Tuning a minibinder against FurA

The surface of bacterial FurA covered by this binder was mostly helical, with neighbouring loops and strands forming its rim. It offered a mixed chemistry of greasy side chains, a tyrosine ring and charges of both signs. The binder, a small protein of 65 residues, lay across it with two helices.

The FurA sequence used was: MKSQKTRFETIIQKLRDNGHKITPQRIAIVKIIAKSIGHPSVEDIYHQIKIDFPTMSLATVYRNIVLIKSLGEVLELGFPDGSNRYDGNKPYPHPHVICIKCKKIVDPDLDSLDNMTKEVEEETNFKILNHRLDFFGICSNCLAKKV

The binder started as: MKRFDTLDDAFHYIMIQAETTKNPRLKASLEAAAIESGDGGEYEDELVTLSYDADDGAYYLEINQ

Structure prediction before any mutation:
Amino acid sequence: MKSQKTRFETIIQKLRDNGHKITPQRIAIVKIIAKSIGHPSVEDIYHQIKIDFPTMSLATVYRNIVLIKSLGEVLELGFPDGSNRYDGNKPYPHPHVICIKCKKIVDPDLDSLDNMTKEVEEETNFKILNHRLDFFGICSNCLAKKV
Amino acid sequence: MKRFDTLDDAFHYIMIQAETTKNPRLKASLEAAAIESGDGGEYEDELVTLSYDADDGAYYLEINQ
């Protein structure tokens, strides 16, 4: 069976299906969002885009990100003391670990999540559809720098 | 009511407000304004009005919380 579409191809097709033009500027933004392994902010994406599109405004980047979010193709991670971050690689709820010092975000691989979900269902008799689970801590690099 | 000389300035302000507000209805309205106003810079719902005044050559944003 032919492999599944890449995240990039999926986002581009969704934009086309909803009547949006696919410009070179939009392609560049979607490429960054589709990979988004560093959970970039709007400003992070803007700085990467400026390399090839020096006249693109921050506002234009923002409008494209919220458009893609409205299509369900990017997850927004909100923090009280920092810029919002975005994940277009995994645009669905999943656990995150956030460093409170440097704001680095990683996705933990939690083997116990399915068992925890089943326990919640048994305890409450709810059908669980999704979850939100964030851990806040200090990453190894920031721990080493406190010396 | 806020007045902006350019649409980009209005959207930058909208981004700051959407990232700052704790009101999820207002956040959704601000994001809708960014998406749906198009190049005309006009959008209206119960919480947000973005409009262009051709006589003034400026954009106006009103947030009704």

The binder's first helix faced the target's Ser57, Leu58, Ala59, Tyr62 and Arg63. Its second helix also met Tyr62 and Arg63, then ran past Val66, Leu67 and Lys69 to Glu76. A script chose the edits, and each candidate was compared with the parent, meaning the best design up to that point. Every structure and binding effect here was computed, and none was measured.

The first candidate combined D8H and I35L. The binder's Asp8 had hydrogen bonded to the target's Ser57 and rested on Ala59, while its Ile35 had lain against Val66 and Leu67. The model suggested that the pair left affinity for FurA far lower than before. No reliable pose emerged, so there were no new contacts to read. Histidine might have spoiled the hydrogen bond, or leucine's different branching might have fitted poorly, but the two effects could not be separated.

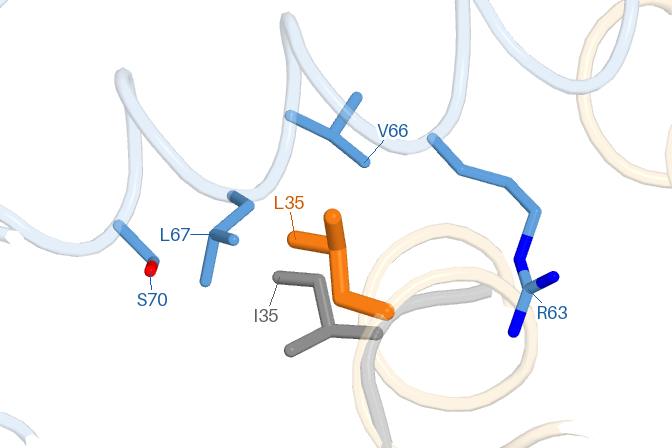
I35L near the target's Arg63, Val66, Leu67 and Ser70, with the variant laid onto the parent's pose, the old side chain in gray, the new one in orange and target residues in blue. Here and below, any dashes link polar atoms that lie close in one sampled model; the description keeps to bonds found in a majority of the models.

Next came E31Q. The binder's Glu31 had touched the target's Val66 and formed a salt bridge with Lys69, while sitting close to the like charge of Glu76. The prediction for this edit was strongly unfavorable, and the binder could not be placed with confidence. Glutamine keeps nearly the same shape but drops the charge, so the attraction to Lys69 probably mattered more than any repulsion from Glu76.

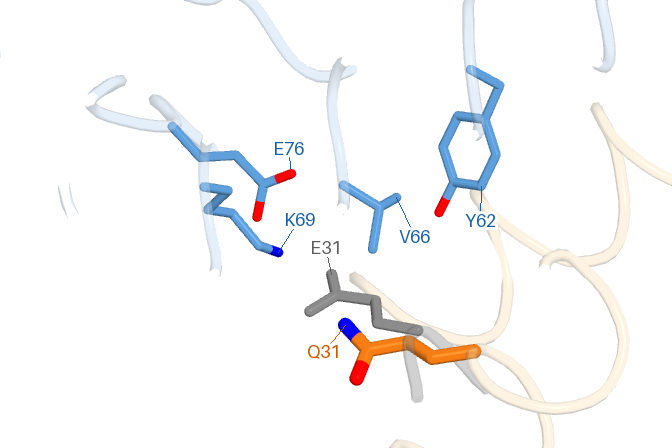
E31Q with the target's Tyr62, Val66, Lys69 and Glu76.

G38Y altered a binder loop, where the backbone of Gly38 had hydrogen bonded to the target's Arg63. The model said that the edit greatly weakened the interface, and it settled on no dependable arrangement. Glycine can adopt backbone angles that other residues find costly, so tyrosine may have distorted the loop or simply lacked room.

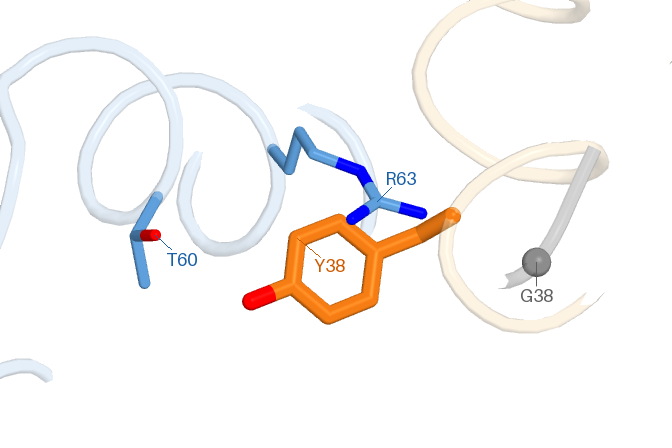
G38Y laid onto the parent's pose, beside the target's Thr60 and Arg63.

I35M changed only the binder's Ile35, which had covered the target's Val66 and Leu67. Here the edit lowered predicted binding sharply and left the docking uncertain. Methionine is also hydrophobic, but it is longer and more flexible. This patch seemed to prefer the compact, branched shape of isoleucine.

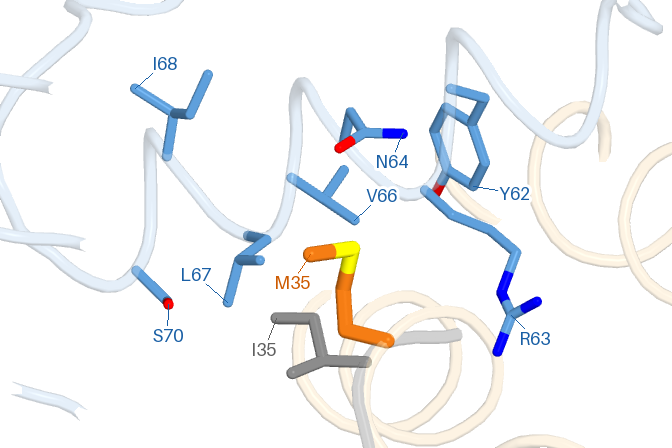
I35M laid onto the parent's pose, among the target's Tyr62, Arg63, Val66, Leu67 and Ser70.

F11W enlarged a ring on the binder's first helix, where Phe11 had leaned on the target's Arg63. It yielded a binder predicted to grip FurA more firmly than the parent did. Trp11 still lay against Arg63, and its broad, electron-rich ring plausibly made a better partner for the positive side chain. The gain came even though the binder's Asp8 lost touch with Ala59, its Met15 left Val42, and its Gly38 gave up the bond to Arg63. This candidate became the parent.

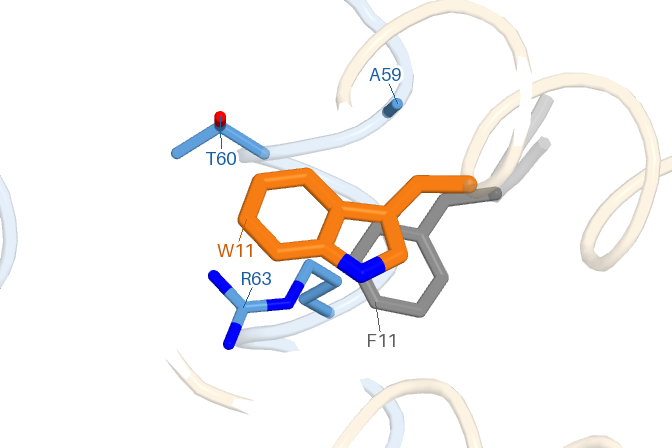
F11W with the target's Ala59, Thr60 and Arg63.

K27R and E31Y were then tried together on the second helix. The binder's Lys27 had formed a salt bridge with the target's Glu76 near the like charge of Lys69, and its Glu31 had paired with Lys69 and touched Val66. The predicted outcome was a large loss of affinity, with no trustworthy pose. Removing the acid at position 31 echoed E31Q and could have been enough, but arginine's share of the loss remained unknown.

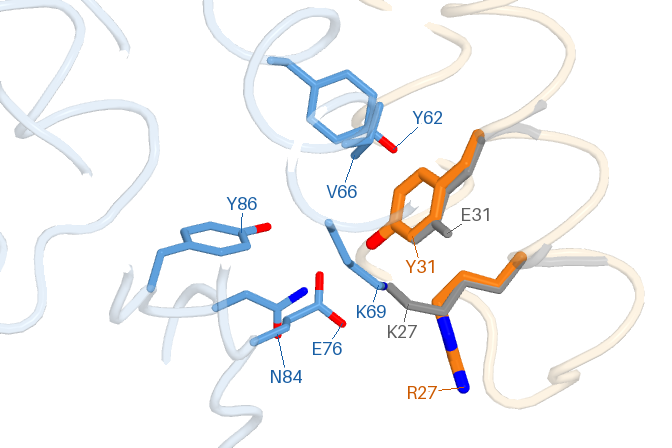
E31Y and K27R laid onto the parent's pose, with the target's Tyr62, Val66, Lys69, Glu76, Asn84 and Tyr86.

A34L lengthened a side chain on the same helix. The binder's Ala34 had touched the target's Tyr62 and made a backbone hydrogen bond to Arg63. The model suggested that the edit left affinity much higher than before. Leu34 kept that bond and nestled against Tyr62, Arg63 and Val66, while the binder's Glu19 came to rest on Tyr62. Leucine probably filled space that alanine had left open in this parent, and it was carried forward.

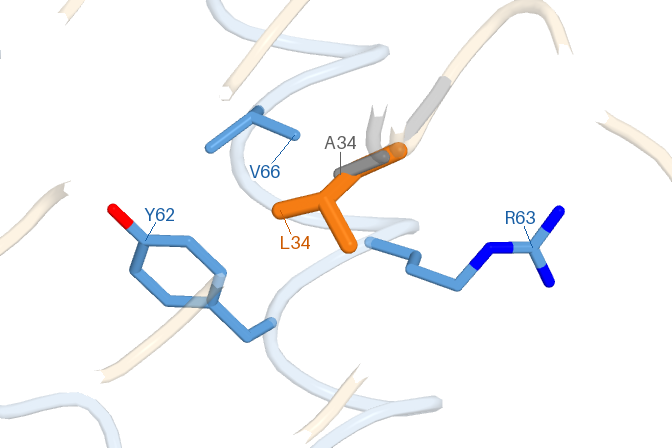
A34L with the target's Tyr62, Arg63 and Val66.

W11E put an acid in place of the binder's Trp11, whose ring had covered the target's Arg63. The computed effect on binding was very unfavorable. Glu11 did form a salt bridge with Arg63, but the backbone bond from the binder's Leu34 to that arginine disappeared. An exposed charge pair competes with water, and this one apparently could not replace a broad aromatic surface.

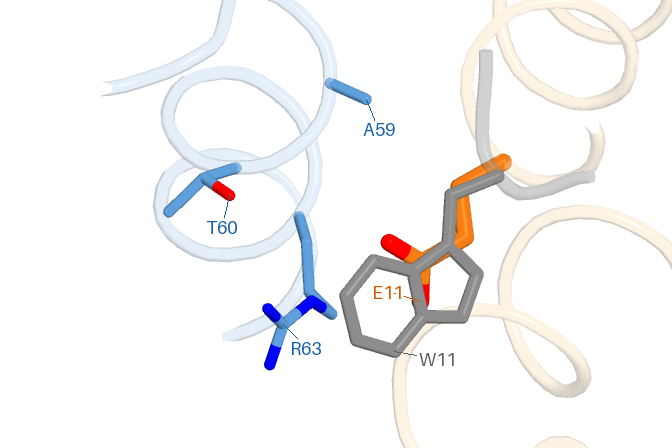
W11E with the target's Ala59, Thr60 and Arg63.

A18S and E19L changed neighbours on the first helix. The binder's Ala18 had only grazed the target's Tyr62, and its Glu19 had rested on the same residue. The model said that the pair strengthened the interface. Ser18 now lay against Tyr62 and hydrogen bonded to it, while Leu19 touched both Tyr62 and Asn84. A small hydroxyl and a greasy neighbour would suit tyrosine's polar tip and nonpolar ring, though neither edit could be credited alone. Both passed into the new parent.

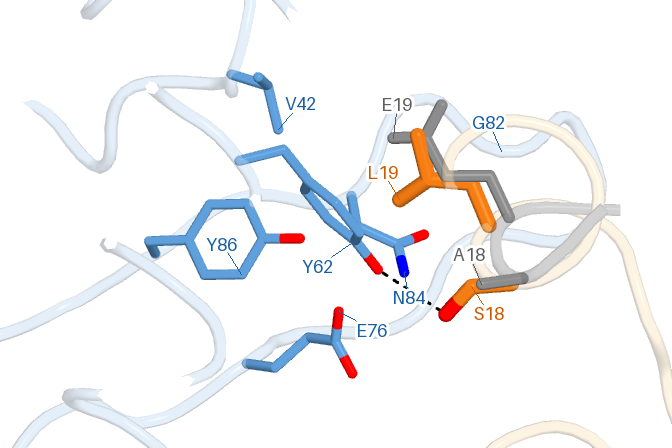
E19L and A18S with the target's Val42, Tyr62, Glu76, Gly82, Asn84 and Tyr86.

L19F followed, replacing the binder leucine that had sat against the target's Tyr62 and Asn84. Here the edit lowered predicted binding. Phe19 kept both partners and also reached Val42, so the contacts did not explain the decline. A rigid ring may have fitted less comfortably despite its longer reach.

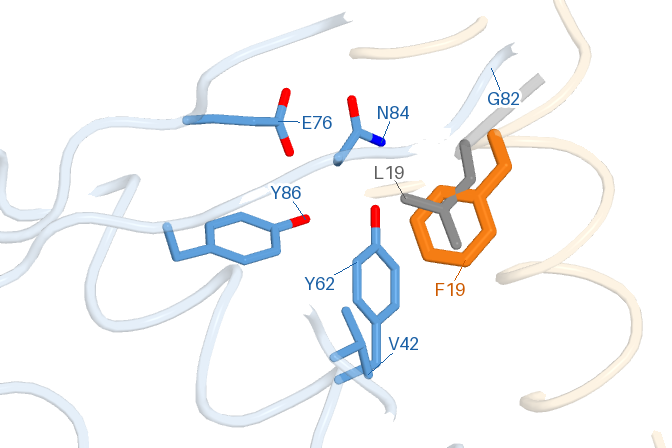
L19F with the target's Val42, Tyr62, Glu76, Gly82, Asn84 and Tyr86.

E31D shortened the binder's Glu31, which had touched the target's Val66 and paired with Lys69 close to Glu76. It gave a binder expected to hold FurA about as firmly as the parent. Asp31 preserved the Val66 contact and the salt bridge, and no longer sat near Glu76. Read alongside the glutamine and tyrosine variants, this suggested that charge mattered more than length at this position. With no clear gain, the parent kept Glu31.

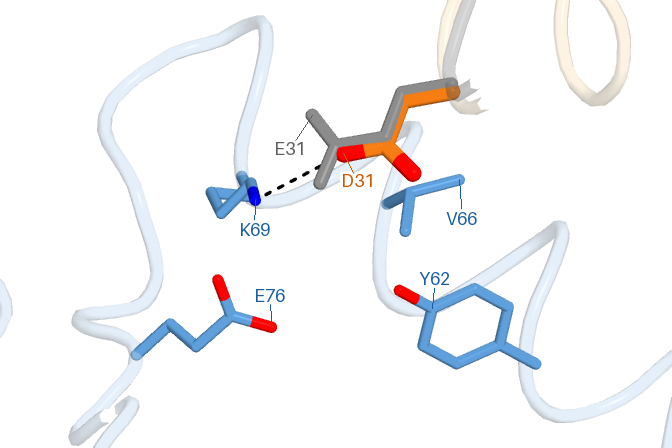
E31D with the target's Tyr62, Val66, Lys69 and Glu76.

M15I introduced a branched side chain where the binder's Met15 had spanned the target's Leu58 and Tyr62. The predicted result was a steep drop in affinity. Ile15 still touched Tyr62 but traded Leu58 for Ala59. The binder's Ser18 also lost its hydrogen bond and packing with Tyr62, and its Leu19 slipped off Asn84. A shorter residue with bulk near the backbone may have shifted how the first helix sat.

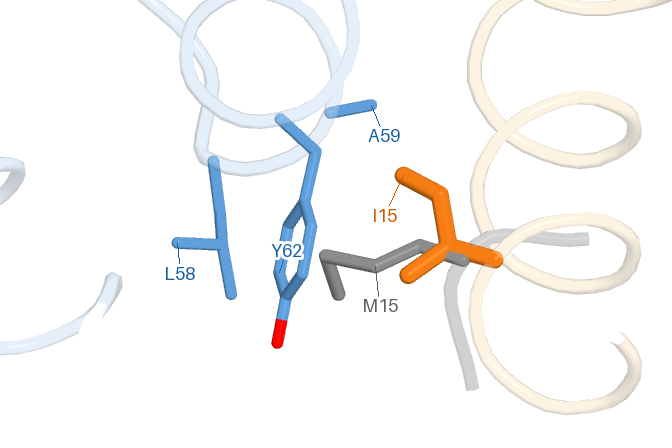
M15I with the target's Leu58, Ala59 and Tyr62.

L34Y placed an aromatic ring at the binder's Leu34, which had been tucked against the target's Tyr62, Arg63 and Val66, with a backbone bond to Arg63. The model suggested that affinity fell far below the parent's, and it offered no convincing complex. A space that accepted alanine or leucine was probably too tight for tyrosine.

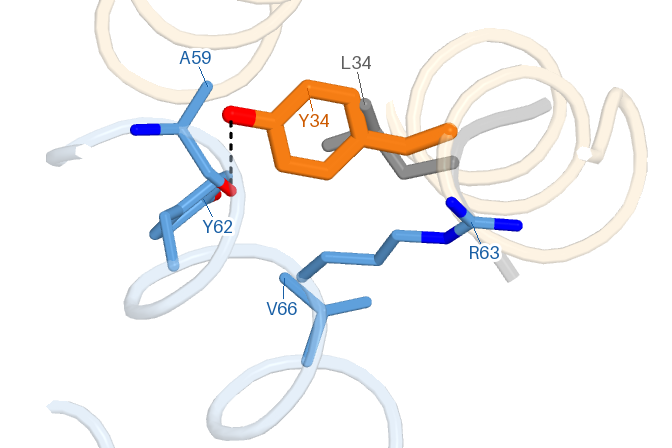
L34Y laid onto the parent's pose, with the target's Ala59, Tyr62, Arg63 and Val66.

D8R and K27L altered both helices at once. The binder's Asp8 had hydrogen bonded to the target's Ser57, and its Lys27 had paired with Glu76 near Lys69. The prediction for the combination was heavily unfavorable, and the binding position was unresolved. Leucine cannot form a salt bridge, and arginine is a poor stand-in for a short hydrogen bond acceptor. Either edit, or both, could have been responsible.

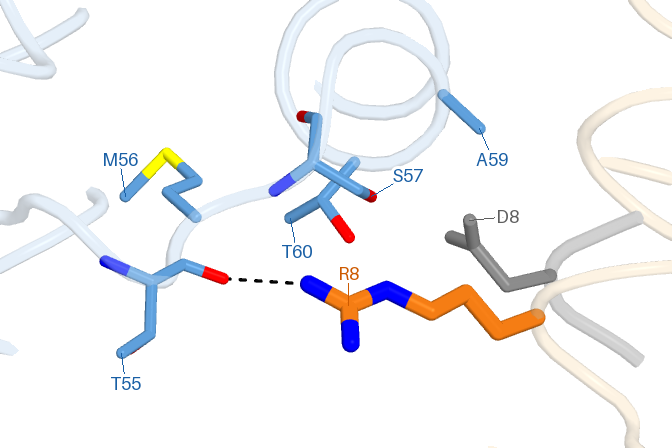
D8R laid onto the parent's pose, with the target's Thr55, Met56, Ser57, Ala59 and Thr60.

L34A restored the original alanine in place of the binder leucine that had touched the target's Tyr62, Arg63 and Val66. The model said that the interface stayed about as strong. Ala34 retained the Tyr62 contact and the backbone bond to Arg63. Meanwhile the binder's Ser18 and Leu19 stopped packing against Tyr62, and Leu19 picked up Gly82. These contacts did not explain why a residue that had helped so much earlier was now dispensable, though its value may have changed once positions 18 and 19 were edited. The parent kept Leu34.

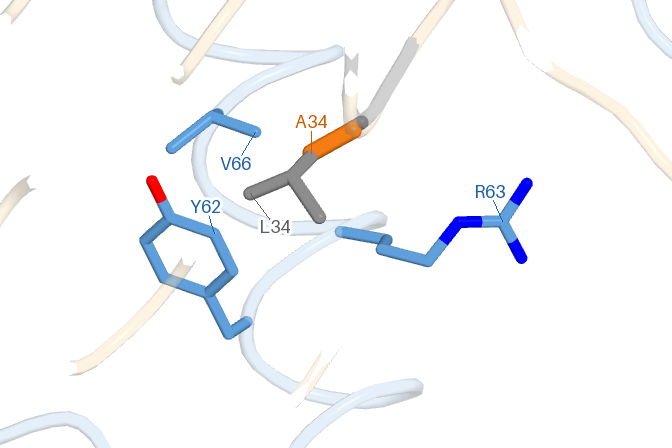
L34A with the target's Tyr62, Arg63 and Val66.

M15A trimmed the binder's Met15, which had lain across the target's Leu58 and Tyr62. Here the edit lowered computed binding by a wide margin. Ala15 touched only Tyr62, and although the binder's His12 now met Leu58 and its Leu19 reached Val42, these contacts did not make up the difference. Both isoleucine and alanine had lost Leu58, which suggested that methionine's long, flexible reach was what suited this site.

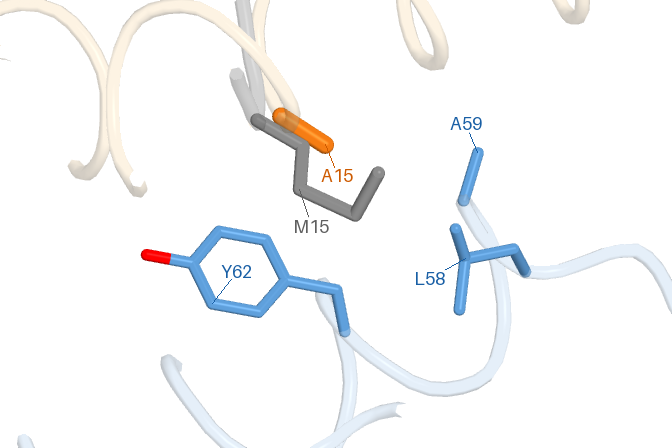
M15A with the target's Leu58, Ala59 and Tyr62.

The best design overall carried F11W, A18S, E19L and A34L. It was predicted to bind far better than the start, with a confidently modelled interface.

Its sequence was: MKRFDTLDDAWHYIMIQSLTTKNPRLKASLEAALIESGDGGEYEDELVTLSYDADDGAYYLEINQ

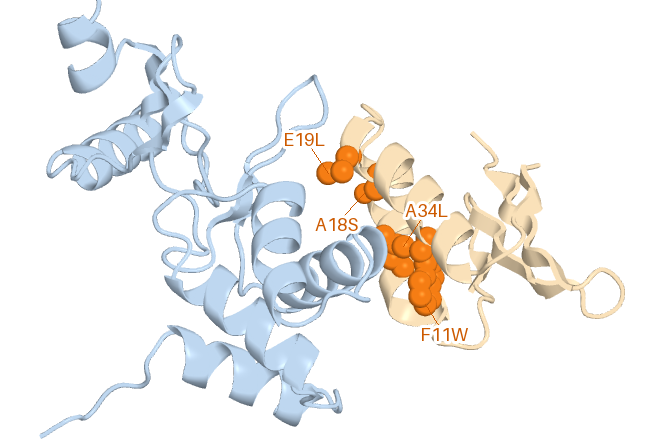
The whole final complex, with FurA in pale blue, the binder in pale orange and the side chains that differ from the start as orange spheres.

The predictions favored a binder built around FurA's Tyr62 and Arg63. On the binder's first helix, that meant a broad aromatic ring at position 11 against Arg63, methionine at 15 spanning Leu58 and Tyr62, and serine and leucine together at 18 and 19 beside Tyr62. On the second helix, they favored an acid of either length at 31 facing Lys69, and isoleucine at 35 over Val66 and Leu67. Position 34 took leucine, although alanine did about as well once Ser18 and Leu19 were present. The binder's Asp8 and Lys27 supplied polar links to the target's Ser57 and Glu76 and seemed worth keeping, but neither was ever changed alone.

The predictions argued against an acid at binder position 11, shorter side chains at 15, a neutral residue at 31, methionine at 35, and bulky rings at 19, 34 or 38. Across this surface, a close fit in shape appeared to count for more than simply adding contacts.